Biochemist: The target is a bacterial restriction endonuclease, with this sequence: MTRNRSSAKAAGTAFELLIANYLAQHIDDRIERRVKHGANDRGDIGGLRVLGNRWVIEAKDYGGRMLPATWVGEAAVEAANDDAIGGVVAIKRKGTRVPGQQFVLMTVDDFVALVTGDRP

The starting minibinder is: SMTIKEMLEELMKDFKDVVGDEVPELASDSQLAIIGRELVEDFVKENGEEEKFNILLEEFVEMILEHREYVRKVKEAEAQ

Backbone model:
Amino acid sequence: MTRNRSSAKAAGTAFELLIANYLAQHIDDRIERRVKHGANDRGDIGGLRVLGNRWVIEAKDYGGRMLPATWVGEAAVEAANDDAIGGVVAIKRKGTRVPGQQFVLMTVDDFVALVTGDRP
Amino acid sequence: SMTIKEMLEELMKDFKDVVGDEVPELASDSQLAIIGRELVEDFVKENGEEEKFNILLEEFVEMILEHREYVRKVKEAEAQ
Repeated sequence: MTRNRSSAKAAGTAFELLIANYLAQHIDDRIERRVKHGANDRGDIGGLRVLGNRWVIEAKDYGGRMLPATWVGEAAVEAANDDAIGGVVAIKRKGTRVPGQQFVLMTVDDFVALVTGDRP
Repeated sequence: SMTIKEMLEELMKDFKDVVGDEVPELASDSQLAIIGRELVEDFVKENGEEEKFNILLEEFVEMILEHREYVRKVKEAEAQ
């Protein structure tokens, strides 16, 4: 008998915590998973600052599937809700649970903003 | 029908699948309890066992934290 799939909610929470805690360890201990409070979502993970600018981080665990345009669009909306300069998407890879091996998705403009501190 | 012990065994199997080794190493007790609560919520709804939510949650969170401590002790012993 196949044990039914683990809760998608619990799996998502676990990945958010994996990324948030890893980033807190290596970047800034103020980075943390956010608790959702209603419809104005400000991203899954907050507290990241780069060159004085706030960033939001989404975490997506779809078993290795990717929806790049949708996800960067969602991250941009959530960054706007948080008055952040941009948003990035942490994506769970199939085949590895090592936190540093998971992907980060962003647009080229997001990458410019991350490196320079100014949106182009 | 499933006993409480059998339900907790299924929940623990789900937990290990969800978190692997990496999340427990980085997560606090309260963070693991959040995952535990979410697993029990889905389990009781899926299996029609909603009246057992509190009993399962209490026991399961203890099992989660004991499992993390056991794994930590084993890893420390292997590093000797």

Structural biologist: None of these binders has been made or assayed, so every structure and outcome here is a prediction.

Biochemist: How does the binder fare with the mutations K13R and E38P?

Structural biologist: It is far inferior by the score. Binder K13, in helix 1, has no steady target contact, but E38 in helix 2 lies against target K9, A10 and T13 and hydrogen bonds to T13. The variant has no reliable placement on the target. Proline cannot make that bond and tends to disrupt helices, making it the likelier culprit.

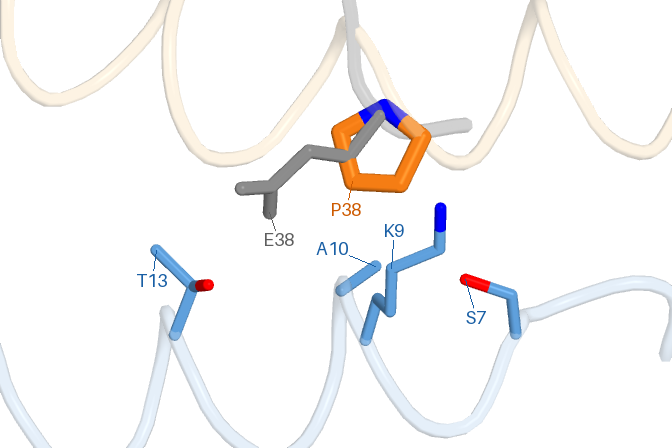
E38P beside target S7, K9, A10 and T13, with the old side chain gray, the new one orange and target residues blue. Dashes in these pictures mark polar contacts in a single prediction; the text goes by what most predictions agree on, which may be fewer bonds.

Biochemist: What about S28T with E62K, again on the starting design?

Structural biologist: By the model, that variant is more likely to bind, and it becomes the best design so far. Neither loop position 28 nor position 62 in helix 3 steadily touches the target, before or after, and binder E46 loses a hydrogen bond to target N4. The contacts don't explain the gain.

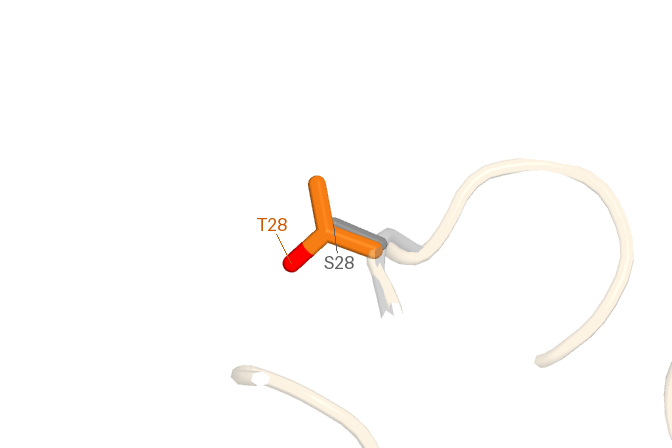
S28T, with no target residue near enough to be drawn.

Biochemist: Carrying those forward, what do A27Y and R68K do?

Structural biologist: The score is about level, so neither is kept. In the binder's loop, A27 only grazes target N21, whereas tyrosine rests on target A14, L17 and L18 and hydrogen bonds to the A14 backbone. Binder L26 gains contact with target L18 and P99, but binder V23 leaves target A14 and L18, and binder E22 stops packing against target R97. Gains and losses may cancel. Position 68, in helix 3, stays out of the interface.

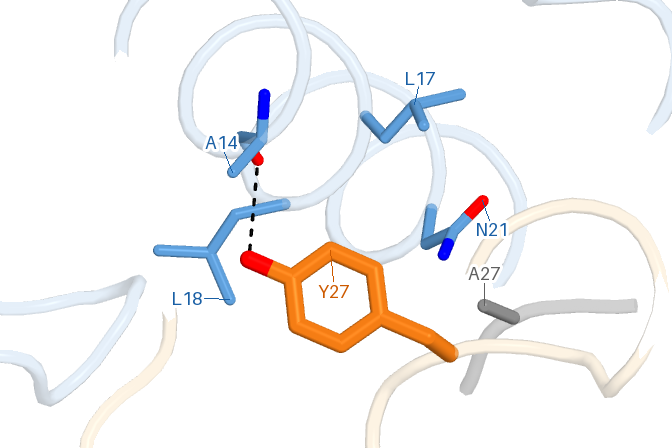
A27Y with target A14, L17, L18 and N21.

Biochemist: And V19Y together with Q31I?

Structural biologist: The model makes it much less likely to bind. Binder Q31, in helix 2, leans on target L17 and hydrogen bonds to target N21, while V19 in helix 1 just brushes target A14 and R97. No dependable bound structure emerges. Losing the glutamine amide could be responsible, as could the tyrosine's bulk.

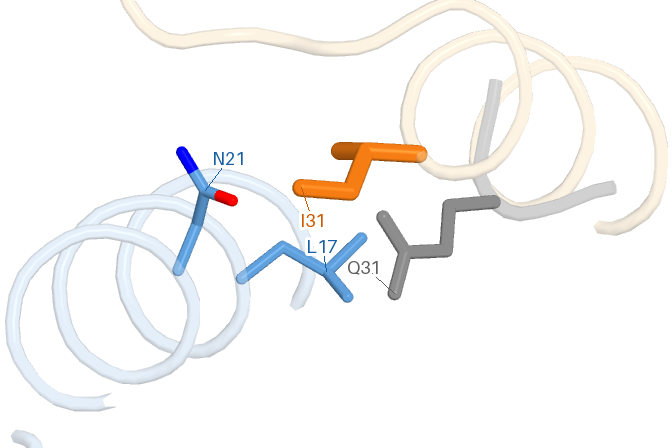
Q31I next to target L17 and N21.

Biochemist: What happens with P24I and A27Y?

Structural biologist: This variant is superior by the score and becomes the best design so far. Y27 again spreads over target A14, L17 and L18 and bonds to the A14 backbone, while loop position 24 has no lasting contact as either residue. Binder E22 gains a salt bridge to target R97, binder V23 trades target A14 for R97, and binder L26 shifts its packing from target N21 and Y22 to L18. Since A27Y brings no net gain alongside R68K, replacing the rigid proline may help the loop accommodate it, though neither mutation is seen alone.

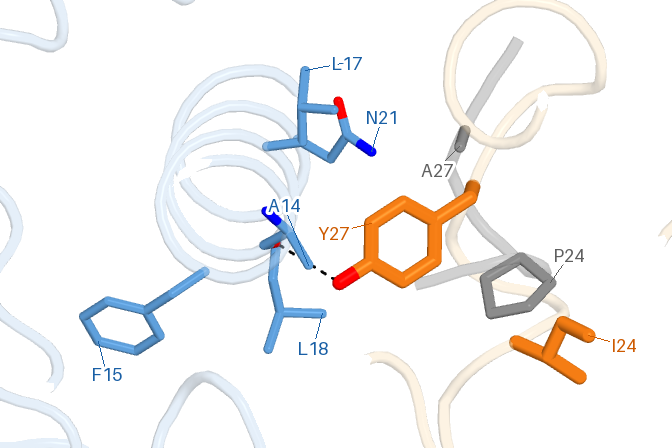
A27Y and P24I with target A14, F15, L17, L18 and N21.

Biochemist: From that design, how do D14Y and Y27I compare?

Structural biologist: They are inferior by the score. Isoleucine at 27 reaches only target L18, giving up the ring's other contacts and its hydrogen bond. In helix 1, D14Y exchanges a hydrogen bond to target N4 for packing against target S7. Binder V18 also loses its backbone hydrogen bond to target R97. Either mutation could carry the cost.

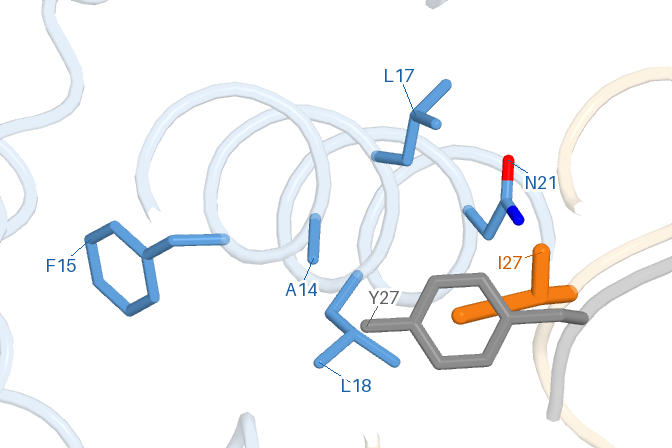
Y27I among target A14, F15, L17, L18 and N21.

Biochemist: What is the prediction for L26P with I35L?

Structural biologist: Binding is far less likely, by the model. Binder L26 sits against target L18 and P99 and makes a backbone hydrogen bond to target N21; proline merely skims N21. In helix 2, I35 covers target A14 and L17, whereas leucine shifts to A10, T13 and A14. Binder Y27 also stops packing against target A14. Both mutations plausibly spoil the fit to this largely nonpolar surface.

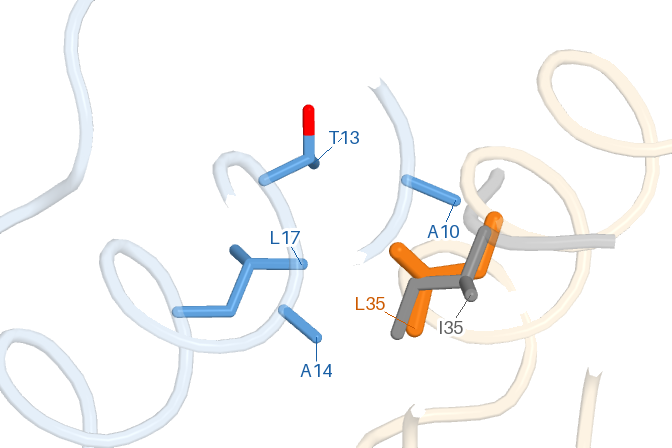
I35L facing target A10, T13, A14 and L17.

Biochemist: How about E22D and Q31W?

Structural biologist: By the score, that pair is greatly inferior. Binder E22 normally forms the salt bridge to target R97, and Q31 the hydrogen bond to target N21. Aspartate has a shorter reach, and tryptophan is much bulkier than glutamine, but the variant cannot be placed with confidence, so these explanations are tentative.

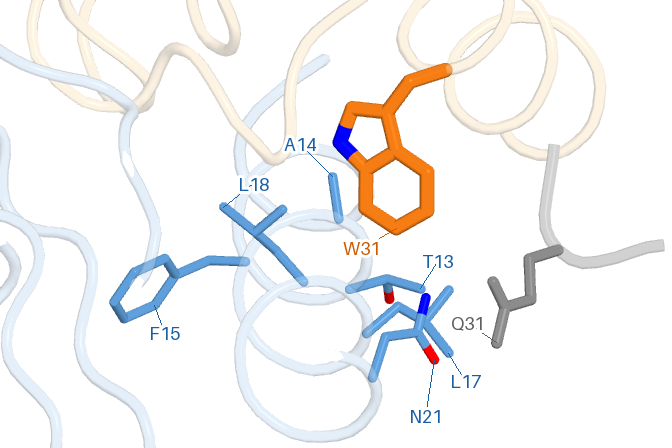
Q31W, with the variant laid onto the earlier design's pose, near target T13, A14, L17, L18 and N21.

Biochemist: What comes of Y27S plus D42E?

Structural biologist: The model rates it less likely to bind. Serine hydrogen bonds to target N21 but gives up all the tyrosine's contacts. Binder E22 picks up target P99, yet its salt bridge to target R97 goes, as do the contacts of binder V18 and V23 with that arginine. Position 42, in helix 2, touches target S6 either way, which points toward the missing ring as the cause.

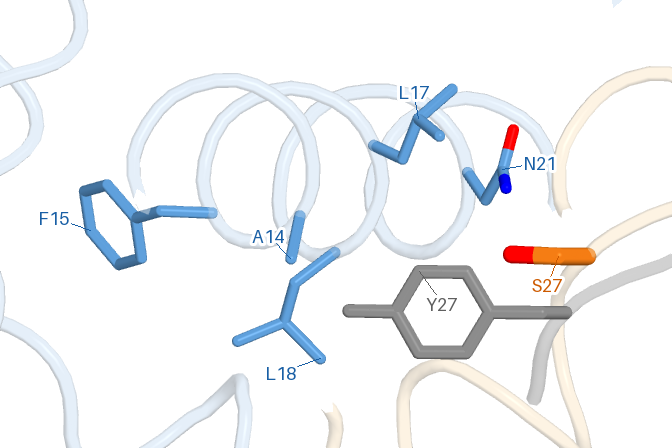
Y27S with target A14, F15, L17, L18 and N21.

Biochemist: And if the mutations are E22R and I34P?

Structural biologist: The result is far inferior by the score. Arginine at 22 loses the packing and salt bridge with target R97, as expected when two positive charges meet. Binder I34 hardly reaches target T13, and proline there makes no steady contact, but it could distort helix 2. The two effects can't be separated.

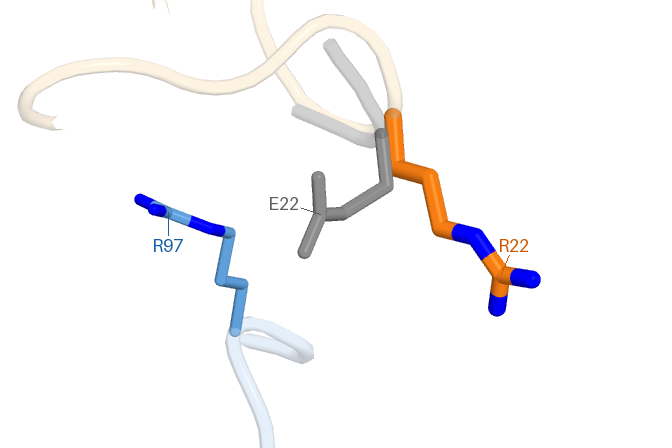
E22R and target R97.

Biochemist: Where does L26Q with E38F land?

Structural biologist: It comes out inferior by the score. Glutamine at 26 retains target L18 and the backbone bond to target N21, but loses P99. Phenylalanine at 38 still lies along target K9, A10 and T13, without the hydrogen bond to T13, and binder L39 parts from target S7. Covering the same residues at 38 may not be enough.

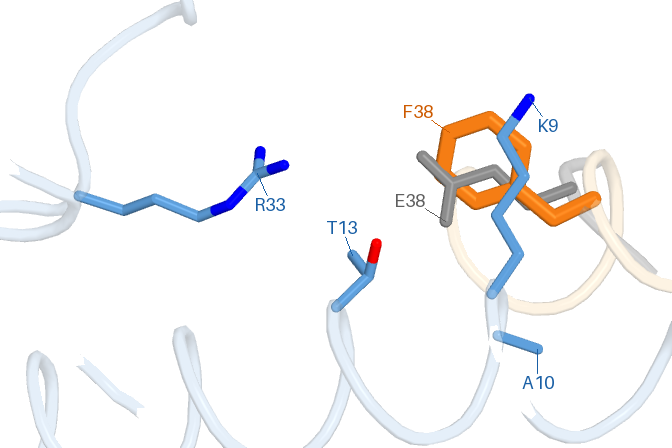
E38F beside target K9, A10, T13 and R33.

Biochemist: What do E22L and E38A give?

Structural biologist: A design much less likely to bind, by the model. Leucine at 22 cannot form a salt bridge and only brushes target R97 and V98. Alanine at 38 keeps target A10 but no longer reaches K9 or T13. Two polar anchors go at once, and both losses may matter.

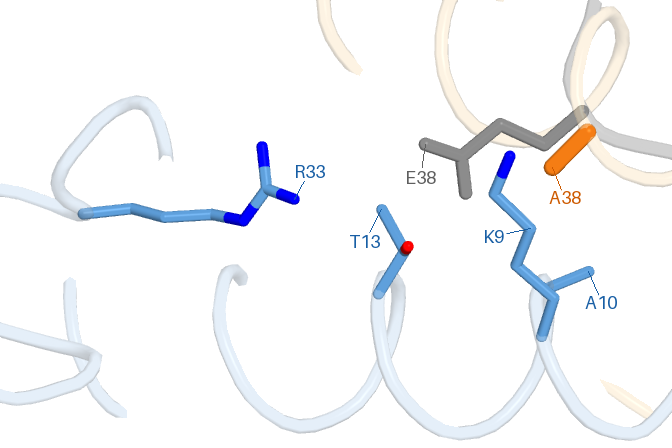
E38A near target K9, A10, T13 and R33.

Biochemist: How does V19F do alongside E38L?

Structural biologist: It is inferior by a wide margin on the score. Binder V19 scarcely touches target R97, while phenylalanine gains packing against target A14 and a backbone hydrogen bond to R97. Leucine at 38 preserves the glutamate's packing but not its bond to target T13. That loss may contribute, or the ring may strain the fit; the contacts alone don't explain so large a drop.

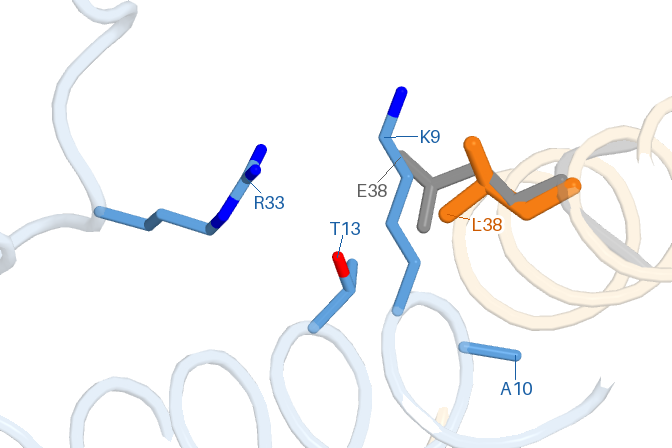
E38L with target K9, A10, T13 and R33.

Biochemist: What about V23I and V61I?

Structural biologist: By the model, binding is about equally likely, and the best design so far stands. Isoleucine at loop position 23 meets target L18 and R97 just as valine does, and position 61 in helix 3 remains outside the interface. The extra carbon seems tolerated at both sites.

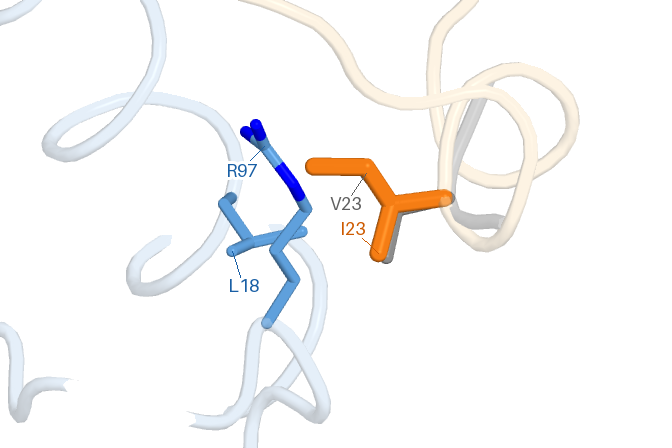
V23I next to target L18 and R97.

Biochemist: And Q31M combined with E41Y?

Structural biologist: The score marks it as far inferior. Methionine resembles glutamine in size but lacks the amide that bonds to target N21. Binder E41, in helix 2, only grazes target K9, so it has little contact to lose, although tyrosine might bring problems of its own. The variant's position is too uncertain to assign new contacts.

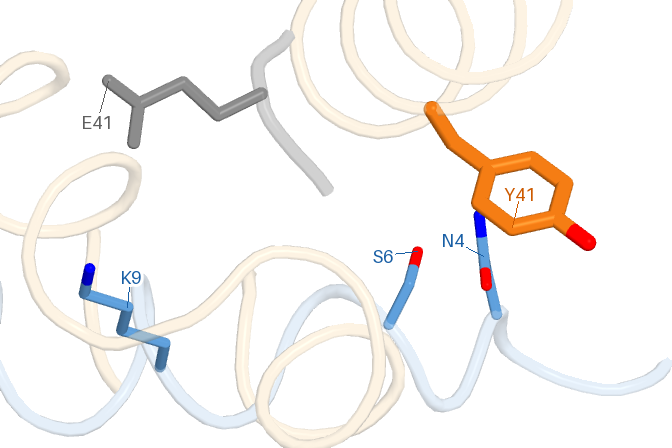
E41Y, with the variant laid onto the earlier design's pose, near target N4, S6 and K9.

Biochemist: What follows from K16L and Y27A?

Structural biologist: The model finds binding far less likely. Position 16, in helix 1, has only glancing contact with target R97 as either residue. Alanine at 27 abandons the tyrosine's patch and just skims target N21. Binder E22 gains target P99 and binder L26 packs against target N21, but the V18 bond, E22 salt bridge and V23 packing to target R97 all disappear. The serine variant loses the same three, suggesting that the ring helps position the neighbouring binder residues.

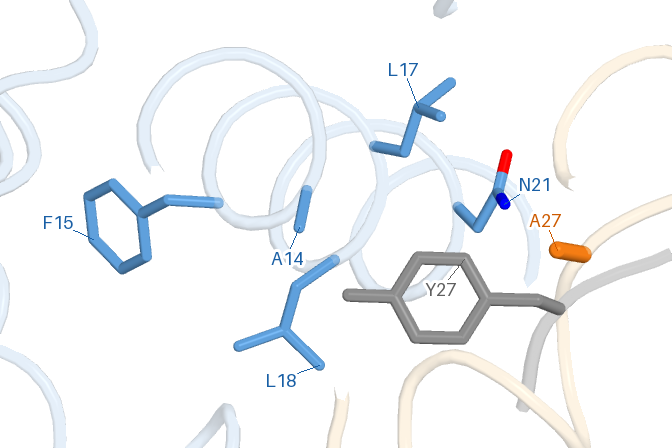
Y27A among target A14, F15, L17, L18 and N21.

Biochemist: How do D14P and Q31F turn out?

Structural biologist: Much inferior, by the score. They remove the side chains that hydrogen bond to target N4 and N21, respectively, and no trustworthy complex is predicted. Proline may also disturb helix 1. Still, isoleucine, tryptophan, methionine and phenylalanine at 31 all accompany this loss of a defined pose, which implicates the glutamine even though each has a partner mutation.

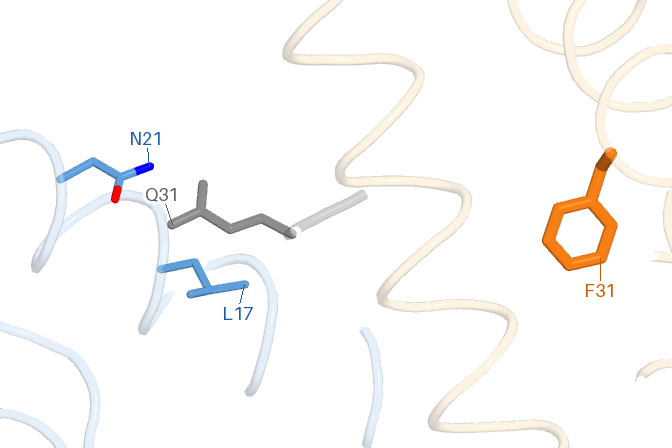
Q31F, with the variant laid onto the earlier design's pose, beside target L17 and N21.

Biochemist: What is the effect of I35M with L39Y?

Structural biologist: That variant is much less likely to bind, by the model. Both helix 2 positions keep their partners: target A14 and L17 for 35, and target S7 and A10 for 39. The contacts therefore offer no explanation. Perhaps longer or bulkier side chains fit poorly where the helix lies against such small target residues.

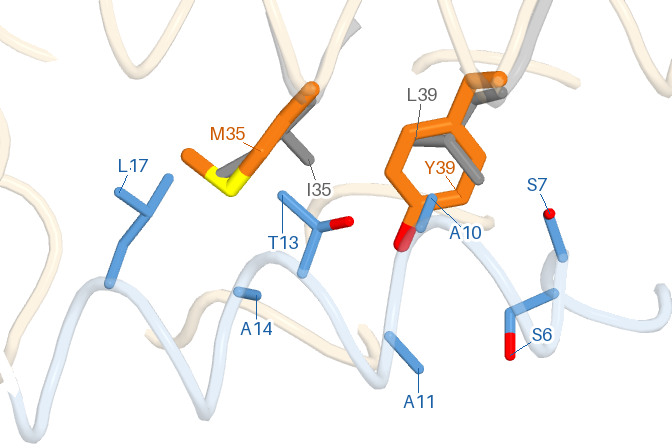
I35M and L39Y facing target S6, S7, A10, A11, T13, A14 and L17.

Biochemist: And E38D with N54K?

Structural biologist: It is inferior by the score. Aspartate keeps the charge, the contacts with target K9 and A10 and the hydrogen bond to target T13, but no longer packs against T13. Binder V23 also loses target L18, while position 54 in helix 3 has no steady contact before or after. Glutamate's extra length may let it pack and bond together.

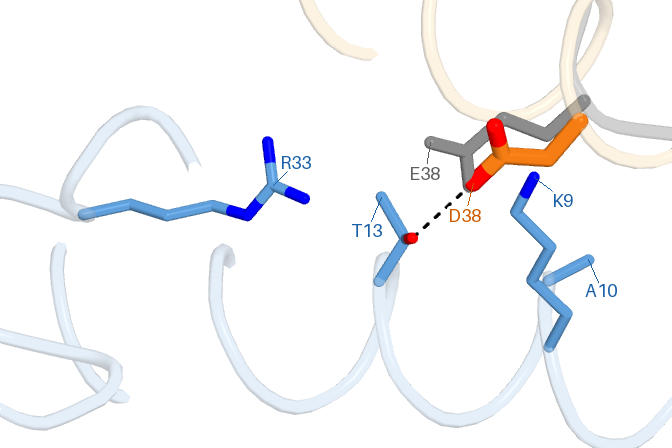
E38D beside target K9, A10, T13 and R33.

Biochemist: Which design is best overall?

Structural biologist: The one carrying P24I, A27Y, S28T and E62K. It is far superior to the start by the score, and its interface is predicted with confidence.

Its sequence is: SMTIKEMLEELMKDFKDVVGDEVIELYTDSQLAIIGRELVEDFVKENGEEEKFNILLEEFVKMILEHREYVRKVKEAEAQ

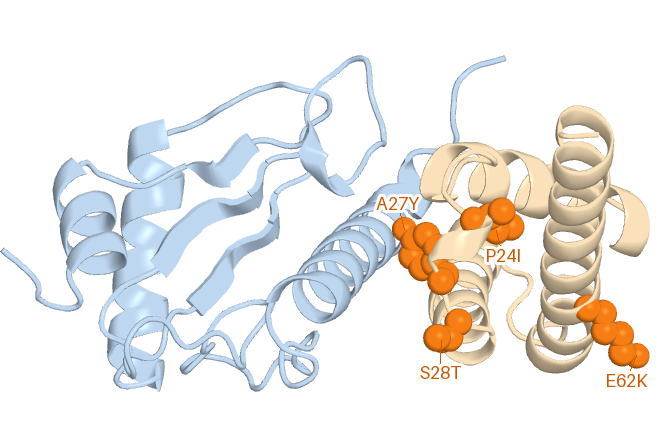
The whole final complex, with the target pale blue, the binder pale orange and side chains that differ from the start as orange spheres.

Biochemist: So what does this target want from a binder?

Structural biologist: The predictions favor nonpolar cover for target A14, L17 and L18, surrounded by polar anchors. In the binder's loop, that means tyrosine at 27 for packing and a hydrogen bond, paired with isoleucine at 24, along with leucine at 26 and valine or isoleucine at 23. Glutamate at 22 suits target R97, which also makes backbone hydrogen bonds with binder D17 and V18, while binder D14 bonds to target N4.

In helix 2, they favor glutamine at 31 for target N21, glutamate at 38 for target T13, isoleucine at 35 and leucine at 39, with binder D42 and E46 meeting target S6. They disfavor new prolines in the contacting helices or at 26, smaller residues at 27, larger ones at 35 and 39, and hydrophobic replacements at 22, 31 or 38. Because the mutations come in pairs, each preference is an inference, firmest where several variants agree.